# Tuning a minibinder against A3(2) glycogen metabolism cluster I

The target is A3(2) glycogen metabolism cluster I from Micrococcaceae, or possibly one domain of it.

Target sequence: MGELTYPQIGLSRQLFENGPESAAGWPAGSRRVFERILIGHGVEAFNRLTDGILDWQIQRKAGLRPRSATRAVPGAQVVCSFGLGPLRLSVPCEVVWSEQGASVGGFGYGTLPGHPARGEEAFIAQLADDGAVWFSVLAFSKPSPGIFAMTAPASRFMQARVTRKYLAAAKAIVG

Starting minibinder: QEFRFSDLTPEQREQLMEYIRRLNEFAERNGDDDDDDDDELFFKLFLLIVNNPDLFLKILGLR

Backbone model:
């Protein structure tokens, strides 16, 4: 599958930790995605969401058909496919960080050769001090060269629709 | 072997670029819309164009 196709390896973790609402630190020339929603309350909901994230359930419930030999641990490679029935686009990624802590759980993965884009995406559960459980999707990317760059607006549209499915998947894991 | 844009005739290239423009225009017009009813045709066209532009042109009766 080759090596990661972008230079900012692990930056999604730093962006999340440093306040992803701010434009500071986000790579210039890349599309920025940050979405955050309230999922529920309490440690049980947080643990369920974290376990689901690390077990590829966000991708699976979003219809991306993840194929990996392991859970989402650093170095794990996953090949998702995006599509309609047999008409599918291969989406190979490698996990670059993961965490399963008391108040933060999740992972980030980056793009491998063959991916339509070059960048990193993270899926993060948070247990706030007041007991609220939040789910975040955070990504930076630019289109891979060639046909994907020529169809960049269409690819952004597709990414936005998939992000909505990730948010719904997080609700379904806890629900 | 991966698709190369240079392998197309000038006519095929022009027609492919016109369909790419229409696809992108649809995406830009509908990016803020939360109504997903017509997305299936858009998704099919996008996937076919990016995976196999030669097949896409053949389906349309273009060389």

The structures and binding effects described here are all computed predictions rather than measurements.

## Round 1: E40->L + F46->L

In the binder's second helix, E40 grazes target L84, while F46 rests against target T151, A154, S155 and M158. The variant ranks far lower than the start and is dropped. No reliable binding pose emerges, perhaps because leucine cannot fill the space the aromatic ring occupies.

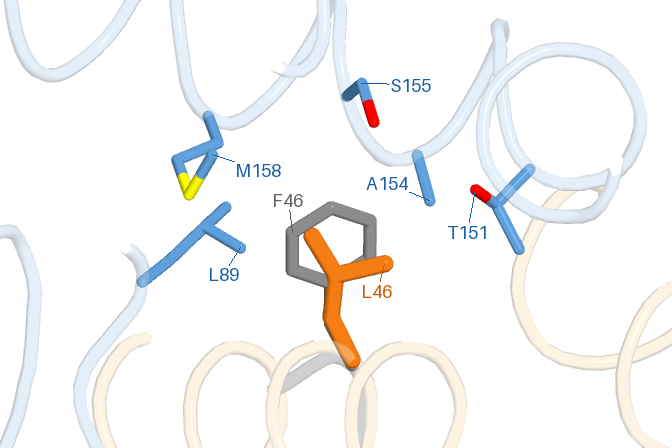
F46->L beside target T151, A154, S155 and M158, with the old side chain gray, the new one orange and target residues blue. In every panel, a dashed line is a polar contact in that particular model; the text counts only contacts that most of the models share.

## Round 2: N30->D + F42->K

N30, ending the binder's first helix, brushes target F157 and R161; F42, in the second, covers target A154, F157 and M158. Predicted affinity decreases sharply, so the start remains the working design. The binder cannot be placed with confidence, and a charged lysine on that hydrophobic patch is the likelier cause.

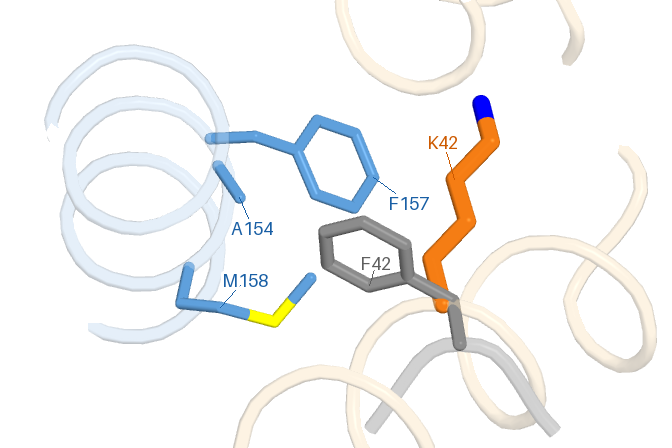
F42->K with target A154, F157 and M158.

## Round 3: L23->F + N24->D + F43->A

On the first helix, L23 touches target A154, and N24 hydrogen-bonds to the target backbone at M150 and A154. On the second, F43 meets target L84, F157, M158 and R161. This combination is predicted to bind far worse and is discarded. It yields no dependable pose. Aspartate cannot donate hydrogen bonds as asparagine does, alanine leaves a gap, and phenylalanine adds bulk, so any of them could contribute.

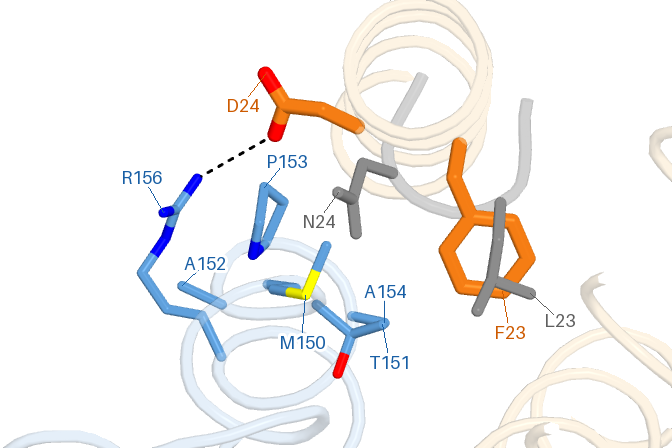
N24->D and L23->F near target M150, T151, P153 and A154.

## Round 4: D35->N + F46->Y

Binder loop residue D35 only skims target R161, whereas F46 lies against target T151, A154, S155 and M158. The pair ranks higher and becomes the working design.

Y46 keeps the packing against A154, S155 and M158 and adds a hydrogen bond to S155. N35 makes no lasting contact, but the backbone of binder G31 now bonds to target R161. A ring that also offers a hydroxyl plausibly suits this partly polar spot, although the loop mutation may share the credit.

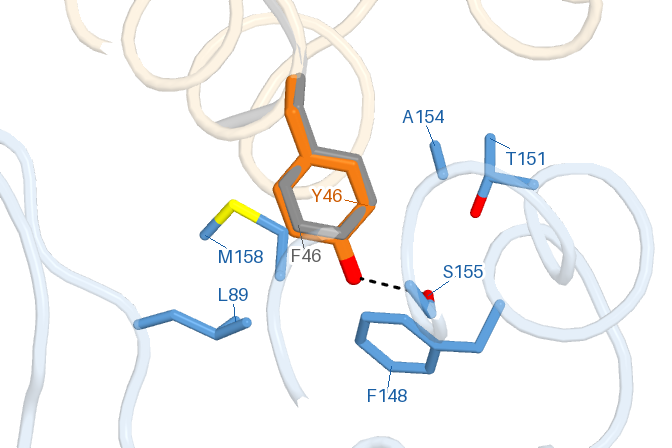
F46->Y among target T151, A154, S155 and M158.

## Round 5: F43->M + K44->I

These second-helix neighbours both touch target L84, and F43 also reaches target F157, M158 and R161. The modelled interface improves, and both mutations are carried forward.

M43 retains L84 and M158 while trading F157 and R161 for target F82 and G83; I44 stays on L84. Flexible methionine may fit the target's strand better, and isoleucine may be a better nonpolar partner for L84, but their effects are not separated.

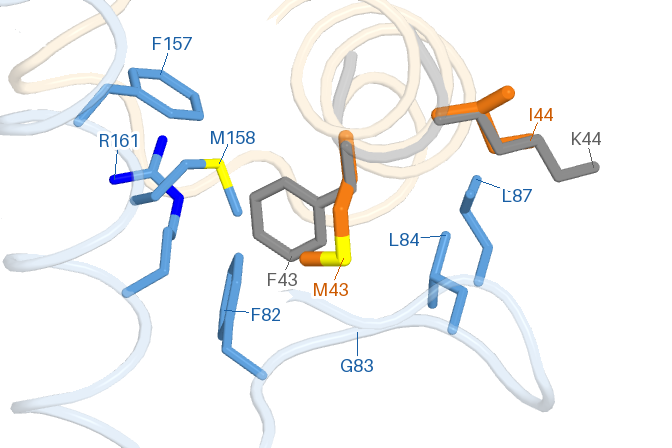
F43->M and K44->I with target F82, G83, L84, F157 and M158.

## Round 6: I20->R + L47->P

First-helix I20 sits on target M150 and T151, and second-helix L47 on target F82, G83 and L87. The pair is predicted to be very harmful and is left behind. No trustworthy complex forms. Proline could distort the helix, while arginine would bring charge into a largely nonpolar contact.

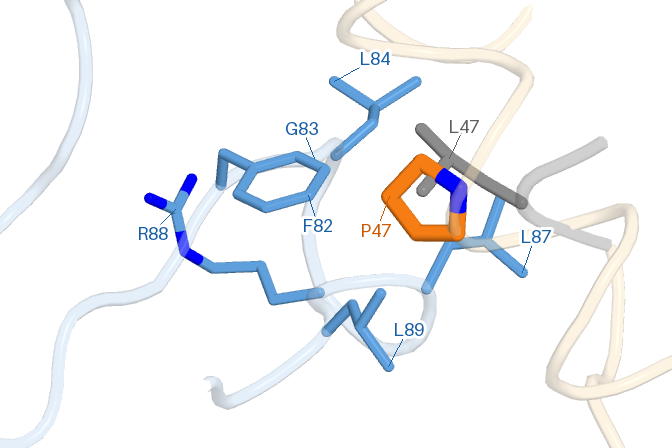
L47->P facing target F82, G83 and L87.

## Round 7: M43->I + V50->M

Along the second helix, M43 contacts target F82, G83, L84 and M158, and V50 nestles among target L89, I147, F148 and T151. Predicted affinity decreases, and neither mutation is kept. I43 loses F82 and G83, while M50 reaches target P116 but gives up I147. Isoleucine may be too short for the first site, and methionine too long for the second.

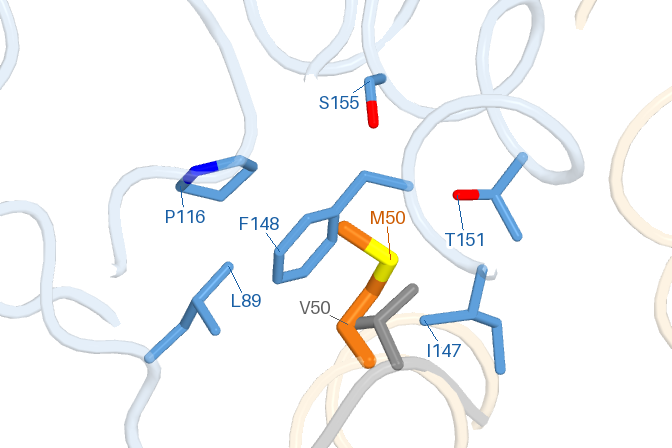
V50->M amid target L89, P116, I147, F148 and T151.

## Round 8: E40->M + Y46->Q + L48->V

On the same helix, E40 skims target L84 and L48 leans on target L87. Y46 touches target F82, A154 and M158 and hydrogen-bonds to S155. The result ranks far below the working design, with no credible pose. Losing the ring is a reasonable suspect, since glutamine can hydrogen-bond but lacks a broad packing surface.

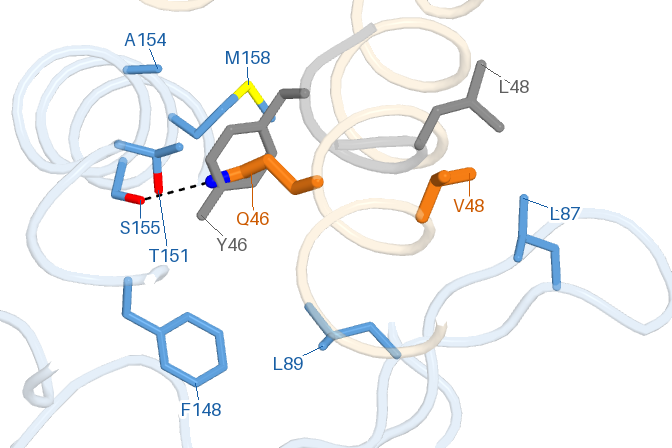
Y46->Q and L48->V with target L87, A154, S155 and M158.

## Round 9: A27->W + Y46->L

Small A27 on the first helix tucks against target A154 and F157, while Y46 holds its place at target S155. The variant is predicted to bind much worse and is set aside. Its placement is uncertain. Leucine at 46 again accompanies a large loss, though tryptophan could also crowd the close approach between helices.

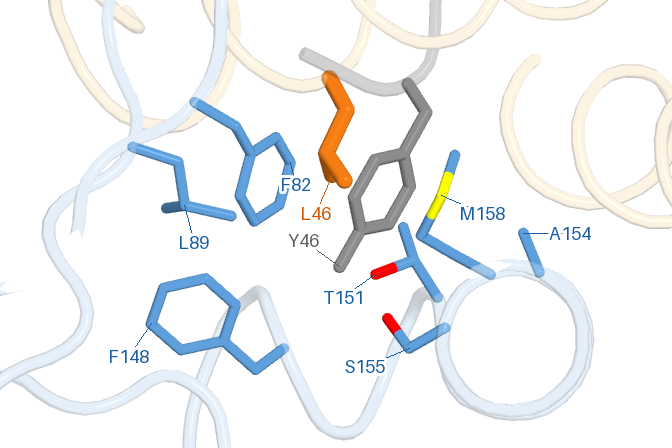
Y46->L near target F82, A154, S155 and M158.

## Round 10: V50->A + N51->Q

At the second helix's end, V50 touches target L89, I147, F148 and T151. N51 touches L89 too and hydrogen-bonds to the backbone of target R88. The modelled interface deteriorates, so the working design stands. Q51 preserves the asparagine's contacts, but A50 keeps only F148. An underfilled pocket seems likely, even though binder Y46 and L47 pick up L89.

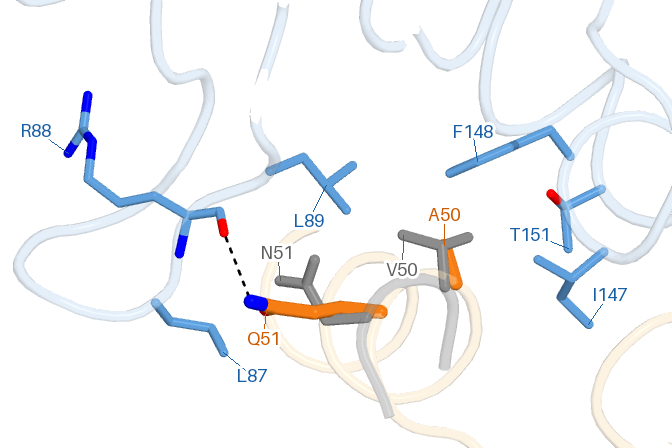
V50->A and N51->Q beside target R88, L89, I147, F148 and T151.

## Round 11: L47->E + I49->L

Binder L47 lies across target F82, G83 and L87, and nearby I49 meets target I147. Predicted affinity decreases steeply, and the pair is rejected. There is no reliable pose to inspect, but burying glutamate against hydrophobic strands looks more costly than exchanging isoleucine for leucine.

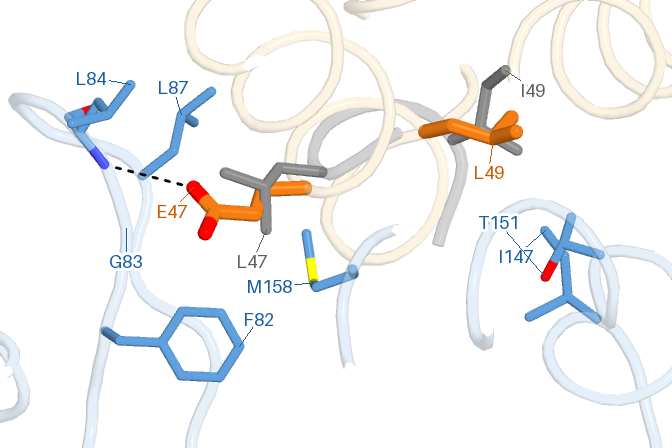
L47->E and I49->L with target F82, G83, L87 and I147.

## Round 12: L23->I + D33->S

First-helix L23 touches target A154, and the backbone of loop residue D33 hydrogen-bonds to target R161. The mutations are predicted to be harmless, but bring no gain and are not kept. I23 still meets A154, while S33 only brushes target R161 and R164, suggesting that this loop bond contributes little.

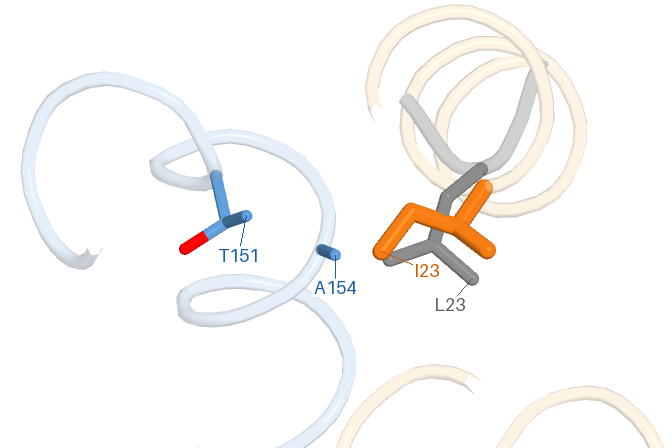
L23->I next to target T151 and A154.

## Round 13: F26->M + I49->H

F26 in the first helix rests on target F157, and I49 in the second on target I147. This variant ranks much lower and is dropped, with no convincing bound arrangement. Polar histidine may be a poor partner for I147, or the loss of aromatic packing at 26 may matter.

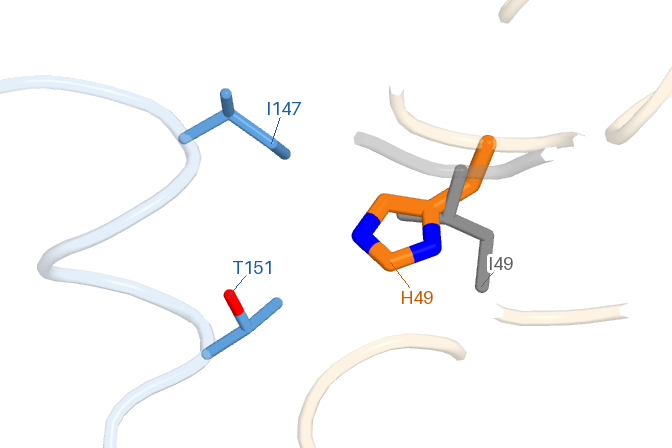
I49->H alongside target I147 and T151.

## Round 14: E28->D + V50->A

First-helix E28 touches target P153, while V50 occupies the pocket of target L89, I147, F148 and T151. The pair is predicted to bind worse and is not adopted. D28 scarcely reaches P153, and A50 again retains only F148. The echo of round 10 strengthens the case that alanine is too small here.

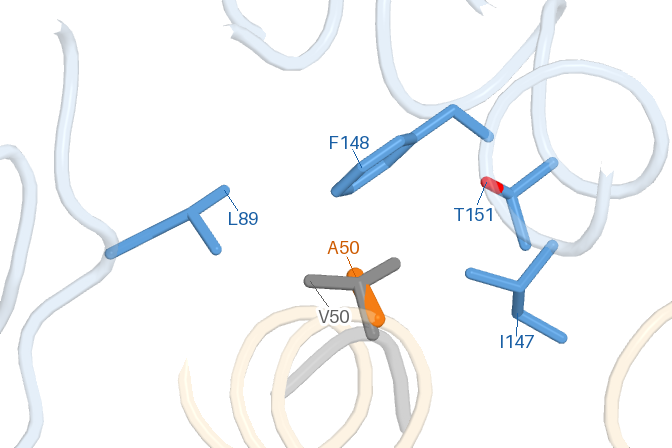
V50->A among target L89, I147, F148 and T151.

## Round 15: F42->M + Y46->N

These binder rings sit a helical turn apart and share target A154 and M158; F42 also meets target F157, and Y46 bonds to S155. Replacing both is predicted to be severely harmful, and the working design stays. No firm pose remains, plausibly because short, polar asparagine cannot reproduce tyrosine's packing, although methionine may add to the loss.

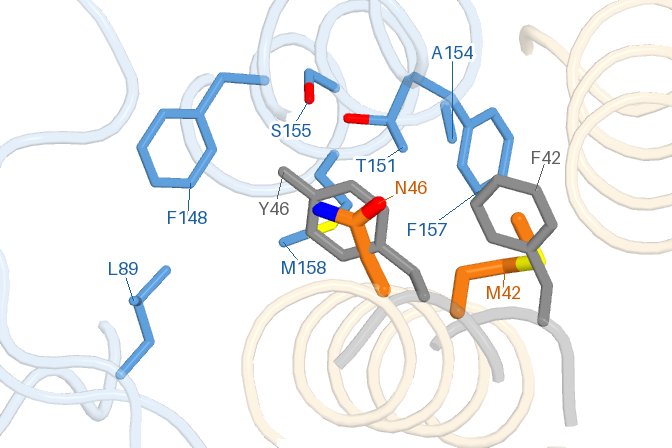
Y46->N and F42->M against target A154, S155, F157 and M158.

## Round 16: L48->P + I49->V

Second-helix L48 contacts target L87, and I49 contacts target I147. The design ranks lower and is passed over. P48 still touches L87, but V49 hardly reaches I147. Binder V50 also loses I147, and binder D39 loses target F157. A shorter side chain and a helix strained by proline could both loosen the fit.

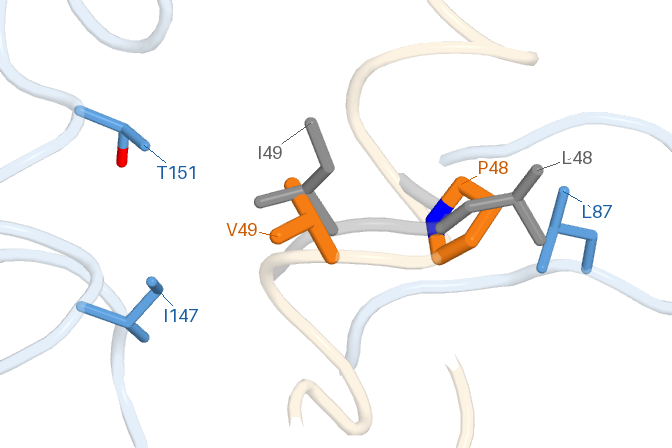
L48->P and I49->V near target L87, I147 and T151.

## Round 17: N30->H + L60->M

Binder N30 hydrogen-bonds through its backbone to target R161, while L60 in the third helix has no persistent target contact. Predicted affinity is essentially unchanged, and neither mutation is retained. H30 keeps the bond, as one might expect of a backbone interaction, and M60 stays off the interface. A new contact between binder M17 and target M150 brings no evident benefit.

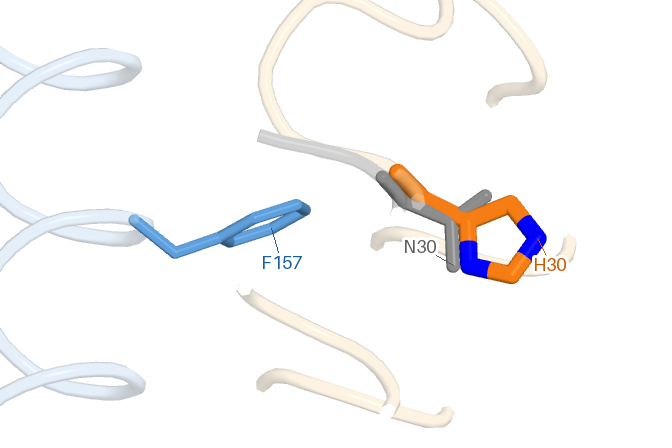
N30->H beside target F157.

## Round 18: S6->E + G31->E + N51->V

In the binder's loops, S6 makes no regular target contact and G31 skims target F157, R161 and R164. Second-helix N51 bonds to the backbone of target R88 and touches L89. The trio is predicted to bind better and becomes the working design.

V51 gives up the hydrogen bond and packs against target L87, R88 and L89. E6 stays clear of the target, E31 only grazes it, and binder N30 loses its bond to R161. Broader nonpolar packing on the strand is an appealing explanation, but the glutamates could also help through attraction to the target's arginines.

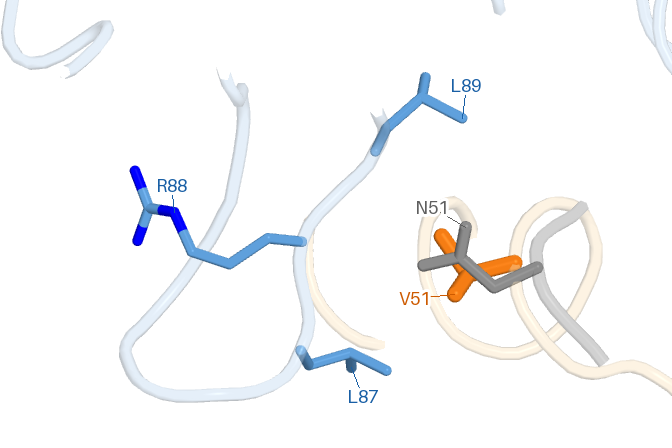
N51->V along target L87, R88 and L89.

## Round 19: R13->Q + E14->A + F42->V

First-helix R13 and E14 have no stable target contacts, whereas F42 covers target A154, F157 and M158. The variant ranks about level, leaving the working design in place.

V42 keeps F157 and M158. Binder Y46 gains target T151 but loses M158 and its S155 hydrogen bond, binder V50 loses T151, and the backbone of binder E31 bonds to target R161. Position 42 appears to tolerate a smaller hydrophobic residue, though the contacts do not clearly explain why these losses cost so little.

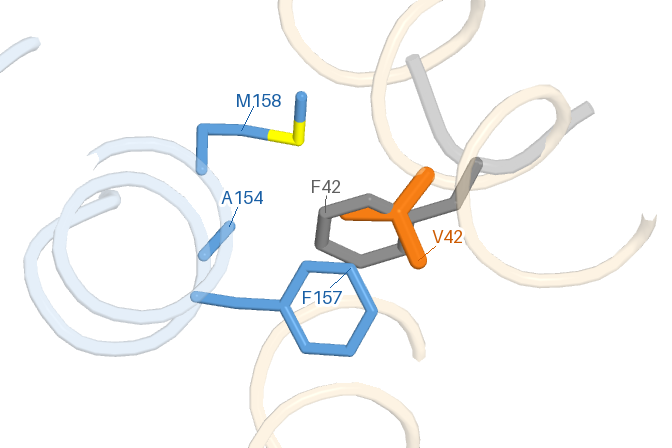
F42->V with target A154, F157 and M158.

## The final design

The best design comes from round 18 and ranks far higher than the start, with a confidently modelled interface. It carries S6->E + G31->E + D35->N + F43->M + K44->I + F46->Y + N51->V.

Final sequence: QEFRFEDLTPEQREQLMEYIRRLNEFAERNEDDDNDDDDELFMILYLLIVVNPDLFLKILGLR

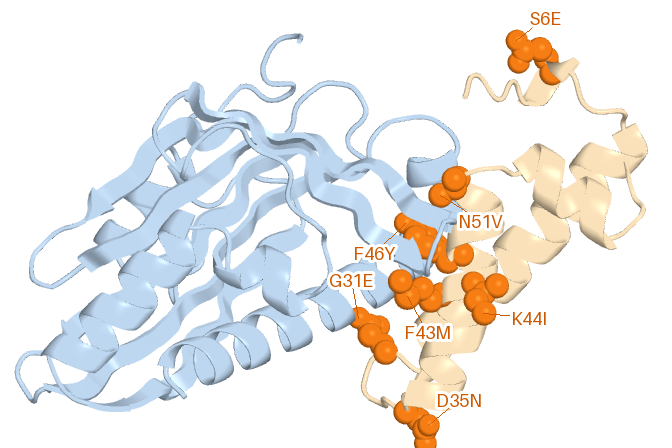
The final complex, with the target pale blue, the binder pale orange and side chains that differ from the start as orange spheres.

## What this target wants

The predictions favor a hydrophobic second helix bridging the target's strands and its helical surface. At binder position 46 they prefer an aromatic ring, with tyrosine able to hydrogen-bond to target S155. Binder M43, I44, L47, L48 and V51 supply nonpolar cover for the target strands from F82 to L89. I49 suits target I147, and valine appears well sized at 50. Position 42 accepts phenylalanine or valine.

On the first helix, the favored design keeps nonpolar I20 and L23, small A27, and N24 for hydrogen bonds to the target backbone. Binder D34 and D39 form salt bridges with target R164 and R161, respectively, though their value is not tested directly.

Because mutations always come in groups, the warnings are inferences. The predictions argue against removing the ring at 46, placing charge at 20, 42 or 47, using histidine at 49 or alanine or methionine at 50, and putting proline in the second helix.